# Designing an antibody Fv against a chromosome segregation ATPase

The target is a chromosome segregation ATPase from Nostocales.

Target sequence: MPPIQPVEPSLQPPVNGNWYLLSVRSKKRELFLKYLELAITQNNLRELILQVQIPQESVYEDIVLVNLSNFKTAYTFLQKVDCFQNIERKPLQSEQVTRMLASKQK

Starting Fv, numbered sequentially along each chain: VH: EVQLQESGPSLVKPSQTLSLTCSVTGDSITSKFRSWIRKFPGNKLEYMGYINYSGSTNYHPSLKSRISITRDTSKNQYYLQLNSVTTEDTATYYCASGVLEVWGAGTTVTVSS VL: DIVLTQSPATLSVTPGDSVSLSCRASQSVEKAFHWYQQKSHESPRLLIKYASTLASGIPSRFSGSGSGTDFTLSINSVETEDFGMYFCQQFFSSSDTFGGGTKLEIK

All structures and outcomes here are computed, not measured in experiments.

## 1. VH T30A/Y53Q

Q: Does VH T30A/Y53Q improve predicted binding?

A: No, it makes it worse. In the starting design, VH Y53 rests against target L33 and I54 and hydrogen-bonds to target E37, while VH T30 has no steady contact. The variant cannot be placed reliably. Losing the ring is the likelier cause, though neither replacement is tested alone.

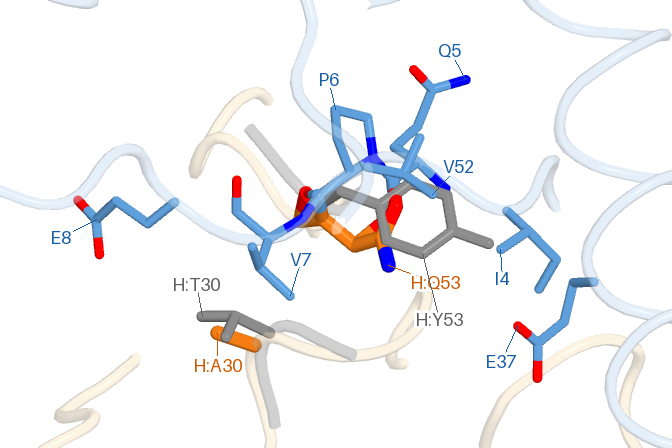
VH T30A/Y53Q near target Q5, E8, E37 and V52, with old side chains gray, new ones orange and target residues blue. Here and below, any dashes link polar atoms that lie close in one sampled model; only those that persist from model to model count as bonds in the text.

## 2. VH T30S and VL D96Y

Q: Is this variant predicted to bind better, worse or the same?

A: Worse. VL D96 forms a salt bridge with target K34, which a neutral tyrosine cannot do. That may be why no dependable pose emerges, although VH T30S could contribute.

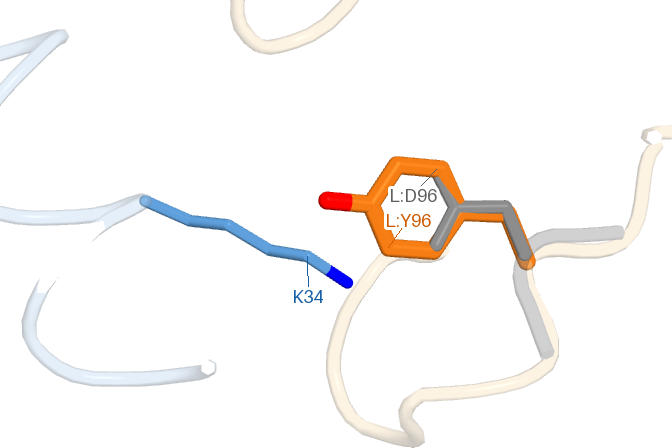
VL D96Y beside target K34, laid onto the earlier design's pose.

## 3. VH Y53T and VL T53S

Q: Does predicted binding go down after these replacements?

A: Yes, it goes down, and the binding geometry becomes uncertain. VL T53 only grazes target Q42, so suspicion falls on VH 53, where threonine is probably too short to cover target L33 and I54 or reach E37.

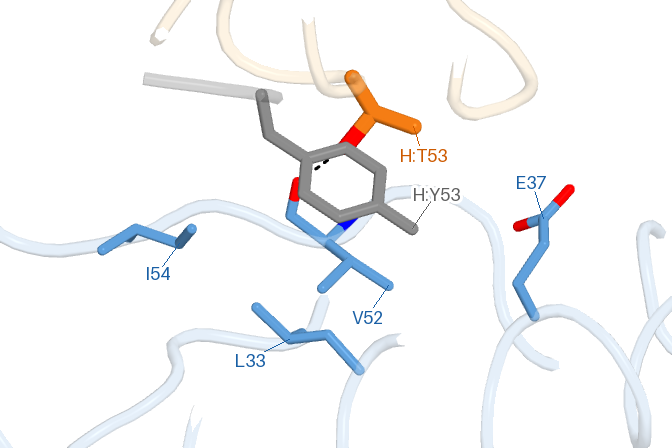
VH Y53T with target L33, E37, V52 and I54.

## 4. VH F33P/G55N

Q: Consider VH F33P/G55N. Does it raise, lower or preserve predicted binding?

A: It lowers it, leaving no trustworthy pose. VH F33 lies against target L33 and K34, and proline removes that ring while constraining the backbone. VH G55 has no steady contact, but replacing a glycine can also disturb a loop.

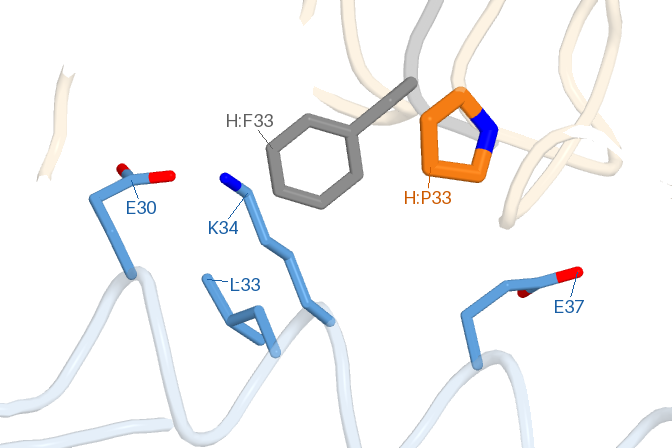
VH F33P with target E30, L33, K34 and E37.

## 5. VL F92M/D96N

Q: Does VL F92M/D96N hurt or help modelled binding?

A: It hurts, so the starting design remains the current lead. VL F92 contacts target L31, and VL D96 pairs with target K34. The variant has no reliable pose, but asparagine keeps aspartate's shape without its charge, making the salt bridge a plausible loss.

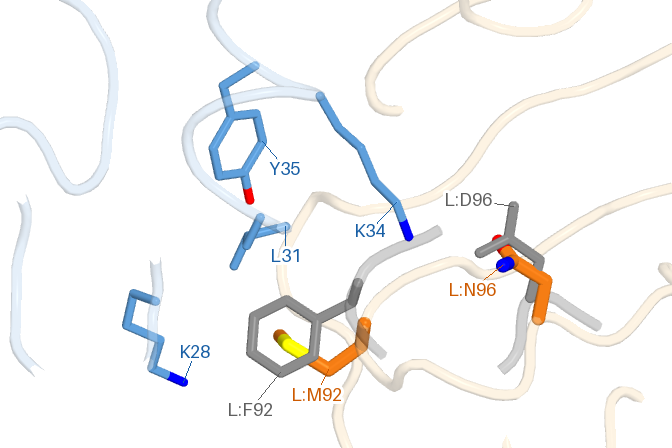
VL F92M/D96N laid onto the earlier design's pose, with target K28, L31, K34 and Y35.

## 6. VL Y50E

Q: Is predicted binding lost with VL Y50E?

A: No, there is a large gain, and this variant becomes the current lead. The tyrosine leans on target Y35, whereas glutamate lies against both Y35 and L38. Elsewhere, VH S54 trades its hydrogen bond to target Q56 for bonds to target Q53 and the I54 backbone, and VH R71 gains a salt bridge with target E8. The slimmer side chain may let the whole Fv settle differently.

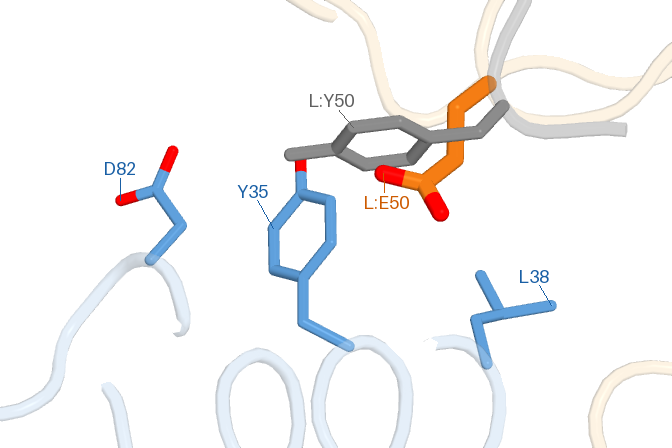
VL Y50E with target Y35, L38 and D82.

## 7. VH S54W

Q: Does VH S54W improve predicted binding?

A: No, it makes it far worse. Serine's hydrogen bonds to target Q53 and the I54 backbone disappear, and tryptophan only brushes target E8 and Q53. VH N52 also comes away from target I54, suggesting that the bulky ring displaces the loop.

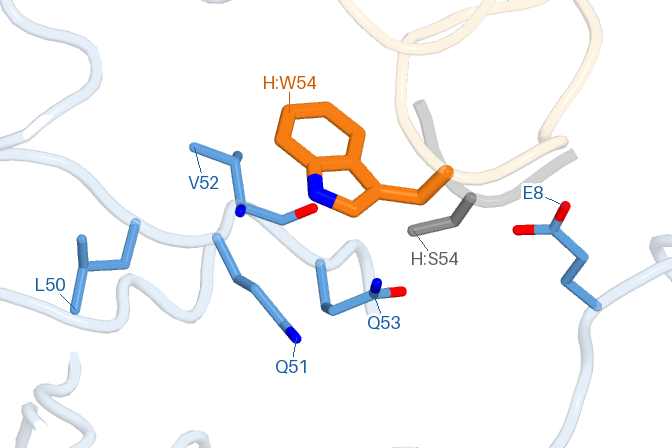
VH S54W near target E8, V52 and Q53, with the old binder laid onto the new pose.

## 8. VL K31N/F91L

Q: Is VL K31N/F91L predicted to bind better than the current lead, worse or the same?

A: Far worse, with no convincing pose. VL F91 nestles among target L31, K34, Y35 and L38, while VL K31 hardly reaches Y35. Leucine probably cannot cover this helical surface as the ring does, though the pairing leaves that unproven.

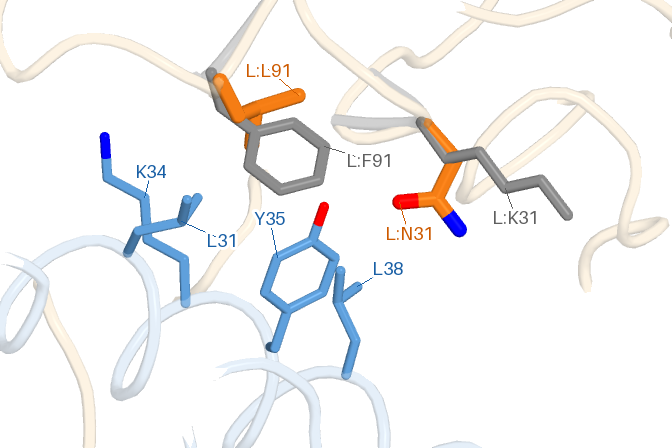
VL K31N/F91L laid onto the earlier design's pose, with target L31, K34, Y35 and L38.

## 9. VH D27S

Q: Does predicted binding go down after VH D27S?

A: Yes, it drops. Neither residue makes steady contact with the target. VH S54 reverts to bonding with target Q56 and VH N52 leaves target I54, but the contacts do not explain how this replacement causes that.

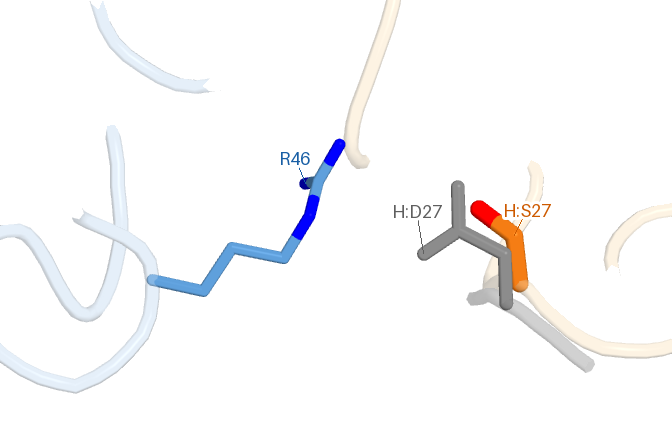
VH D27S with target R46.

## 10. VL F92Y

Q: Consider VL F92Y. Does it raise, lower or preserve computed binding?

A: It roughly preserves it, and the current lead keeps phenylalanine. Both rings sit against target L31. The added hydroxyl bonds to target K28, perhaps offset by VH S54 losing its bond to target Q53.

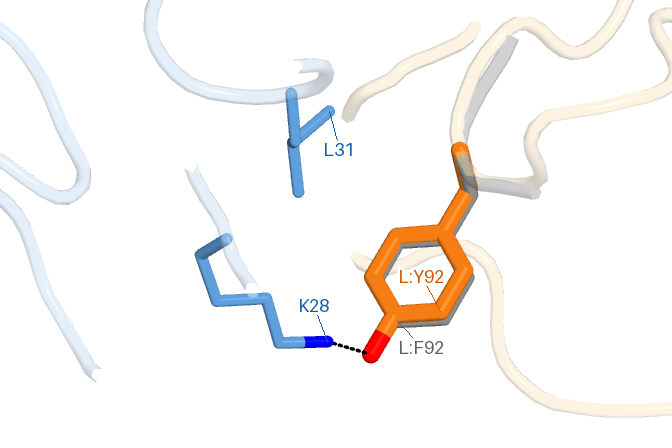
VL F92Y with target K28 and L31.

## 11. VH Y53E/S54N

Q: Does VH Y53E/S54N hurt or help predicted binding?

A: It hurts badly. Glutamate gives up tyrosine's contacts with target L33, V52 and I54, and puts a negative charge beside target E37, formerly a hydrogen-bond partner. VH N54 still bonds to the target I54 backbone, so glutamate looks the likelier culprit. The links from VH R71 to target E8 and VL K49 to target Q42 also break.

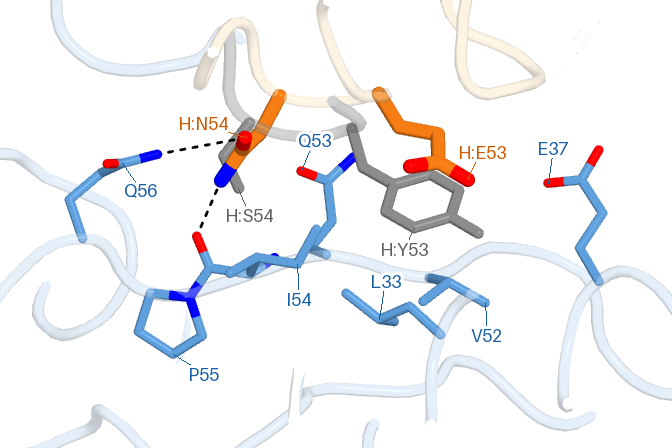
VH Y53E/S54N with target L33, E37, V52, Q53 and I54.

## 12. VH V99Y

Q: Is predicted binding lost with VH V99Y?

A: Yes, it declines. Valine fits against target K34 and L38, whereas tyrosine keeps only K34. VH N52 and S54 also lose contacts around target Q53 and I54, as though the larger residue shifts the Fv.

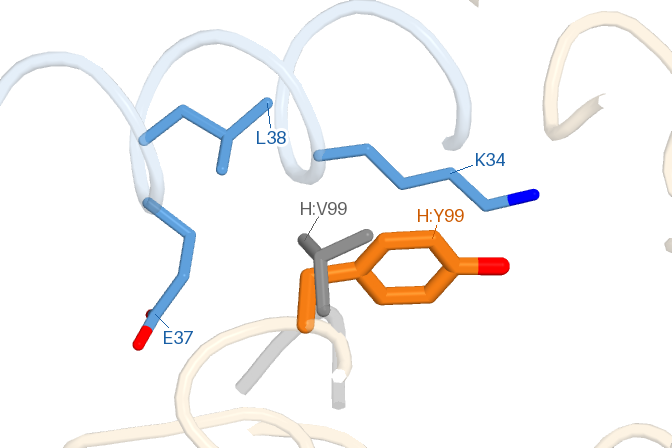
VH V99Y with target K34, E37 and L38.

## 13. VH K32L/Y53H

Q: Does VH K32L/Y53H improve predicted binding?

A: Yes, and both replacements join VL Y50E in the current lead. VH K32 touches target E37 but sits near the like-charged target R46. Leucine removes that charge, contacts target L33, E37 and V52, and bonds to E37 through its backbone, while VH T30 gains a bond to target R46. Histidine only skims the target, so leucine may be compensating for the tyrosine's lost contacts, but no variant separates the two.

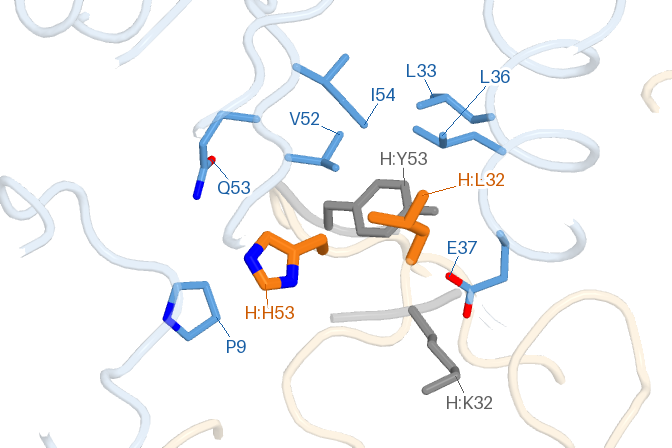
VH K32L/Y53H with target P9, L33, E37, V52 and Q53.

## 14. VL S94W

Q: Is VL S94W expected to bind better, worse or the same?

A: Far worse. Serine hydrogen-bonds to target E30, while tryptophan loses that bond and scarcely meets target K34. VH L32 also slips off target L33. The site seems ill suited to a large ring.

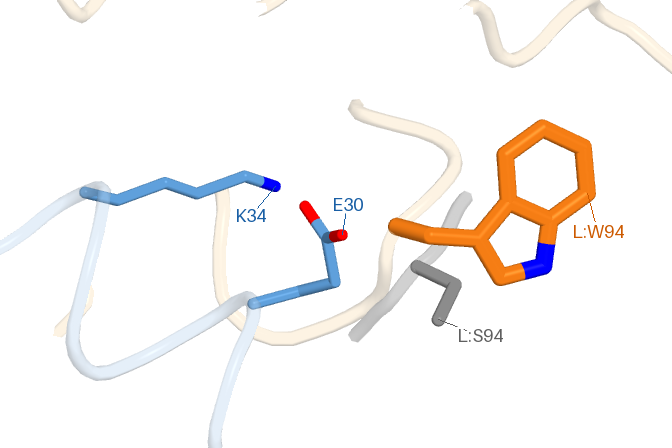
VL S94W with target E30 and K34.

## 15. VL S94N

Q: Does predicted binding go down after VL S94N?

A: No, it stays about level, and the current lead keeps serine. Asparagine rests against target E30 without the hydrogen bond. This suggests that tryptophan's problem is more its bulk than the missing bond.

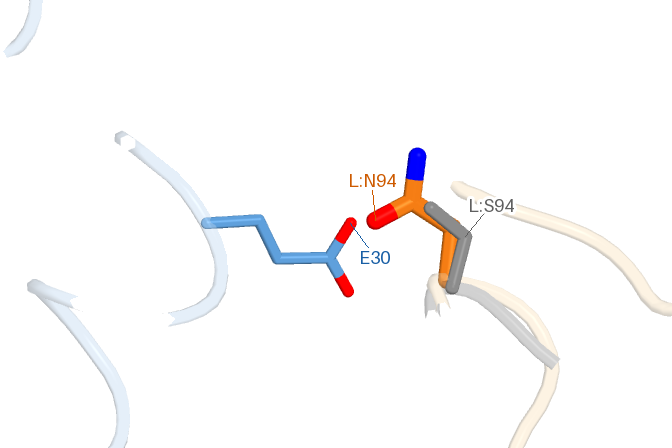
VL S94N with target E30.

## 16. VH N58R and VL F92L

Q: Does this pair raise, lower or preserve modelled binding?

A: It lowers it sharply. Arginine gains a salt bridge with target E30, and leucine still touches target L31. However, VH T30 loses its bond to target R46, and VH L32 loses its contact with target L33 and its bond to E37. Those losses may outweigh the new bridge, and either replacement could be responsible.

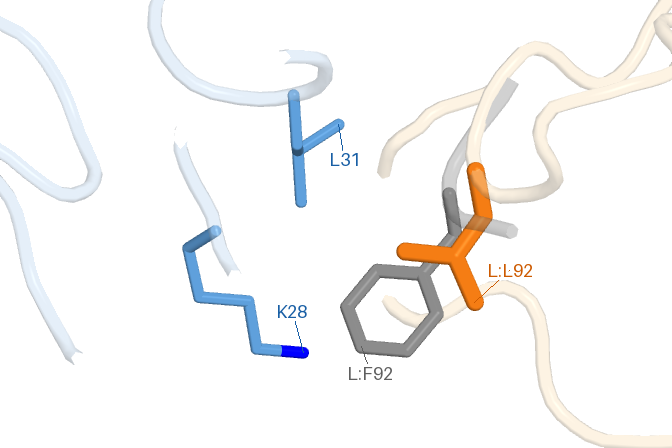
VL F92L with target K28 and L31.

## 17. VH S31Y/N52F

Q: Does VH S31Y/N52F hurt or help predicted binding?

A: It helps, and both replacements are kept. VH N52 only grazes target I54, whereas phenylalanine covers the hydrophobic patch of target L33, V52 and I54. At VH 31, a hydrogen bond to target E37 gives way to a ring lying across E37 and T41. Together, the added packing appears to outweigh lost hydrogen bonds, including those to target R46 and Q56.

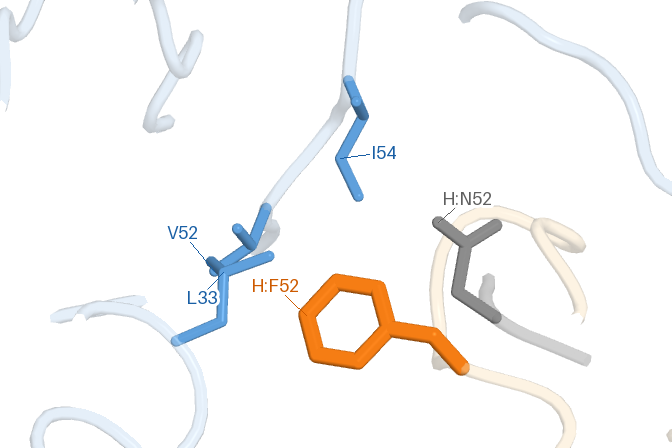
VH N52F with target L33, V52 and I54.

## The final design and what the target wants

The best design carries VH S31Y/K32L/N52F/Y53H and VL Y50E. It has a confidently modelled interface and is predicted to bind far better than the start.

Final sequence: VH: EVQLQESGPSLVKPSQTLSLTCSVTGDSITYLFRSWIRKFPGNKLEYMGYIFHSGSTNYHPSLKSRISITRDTSKNQYYLQLNSVTTEDTATYYCASGVLEVWGAGTTVTVSS VL: DIVLTQSPATLSVTPGDSVSLSCRASQSVEKAFHWYQQKSHESPRLLIKEASTLASGIPSRFSGSGSGTDFTLSINSVETEDFGMYFCQQFFSSSDTFGGGTKLEIK

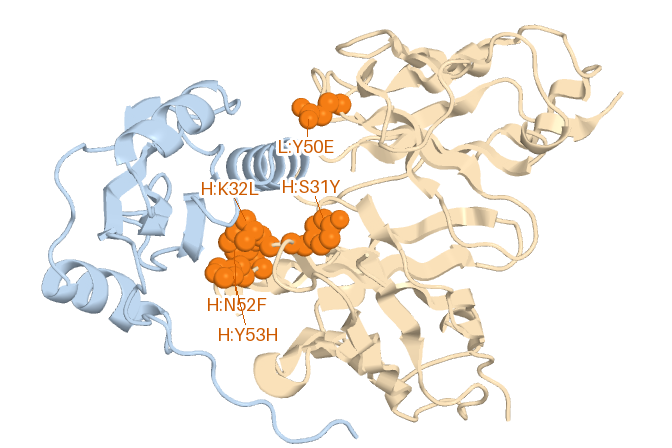
The final complex, with the target pale blue, the binder pale orange and side chains that differ from the start as orange spheres.

The predictions favor close packing along the target helix from E30 to Q42, with aromatic rings at VH 33 and VL 91, a compact valine at VH 99, and phenylalanine or tyrosine at VL 92. They also appear to favor an acid at VL 96 to pair with target K34. Glutamate over tyrosine at VL 50 is the one gain traced to a single replacement.

The target's L33/V52/I54 patch seems to want an aromatic cover, supplied first by VH Y53 and finally by VH F52. Near target E37, the favored designs carry tyrosine at VH 31 and leucine at VH 32, though that evidence comes from paired replacements. Small polar side chains suit VH 54 and VL 94.

The predictions argue against bulky rings at VH 54, VH 99 and VL 94 and, more tentatively, against a negative charge beside target E37 or a positive one beside target R46.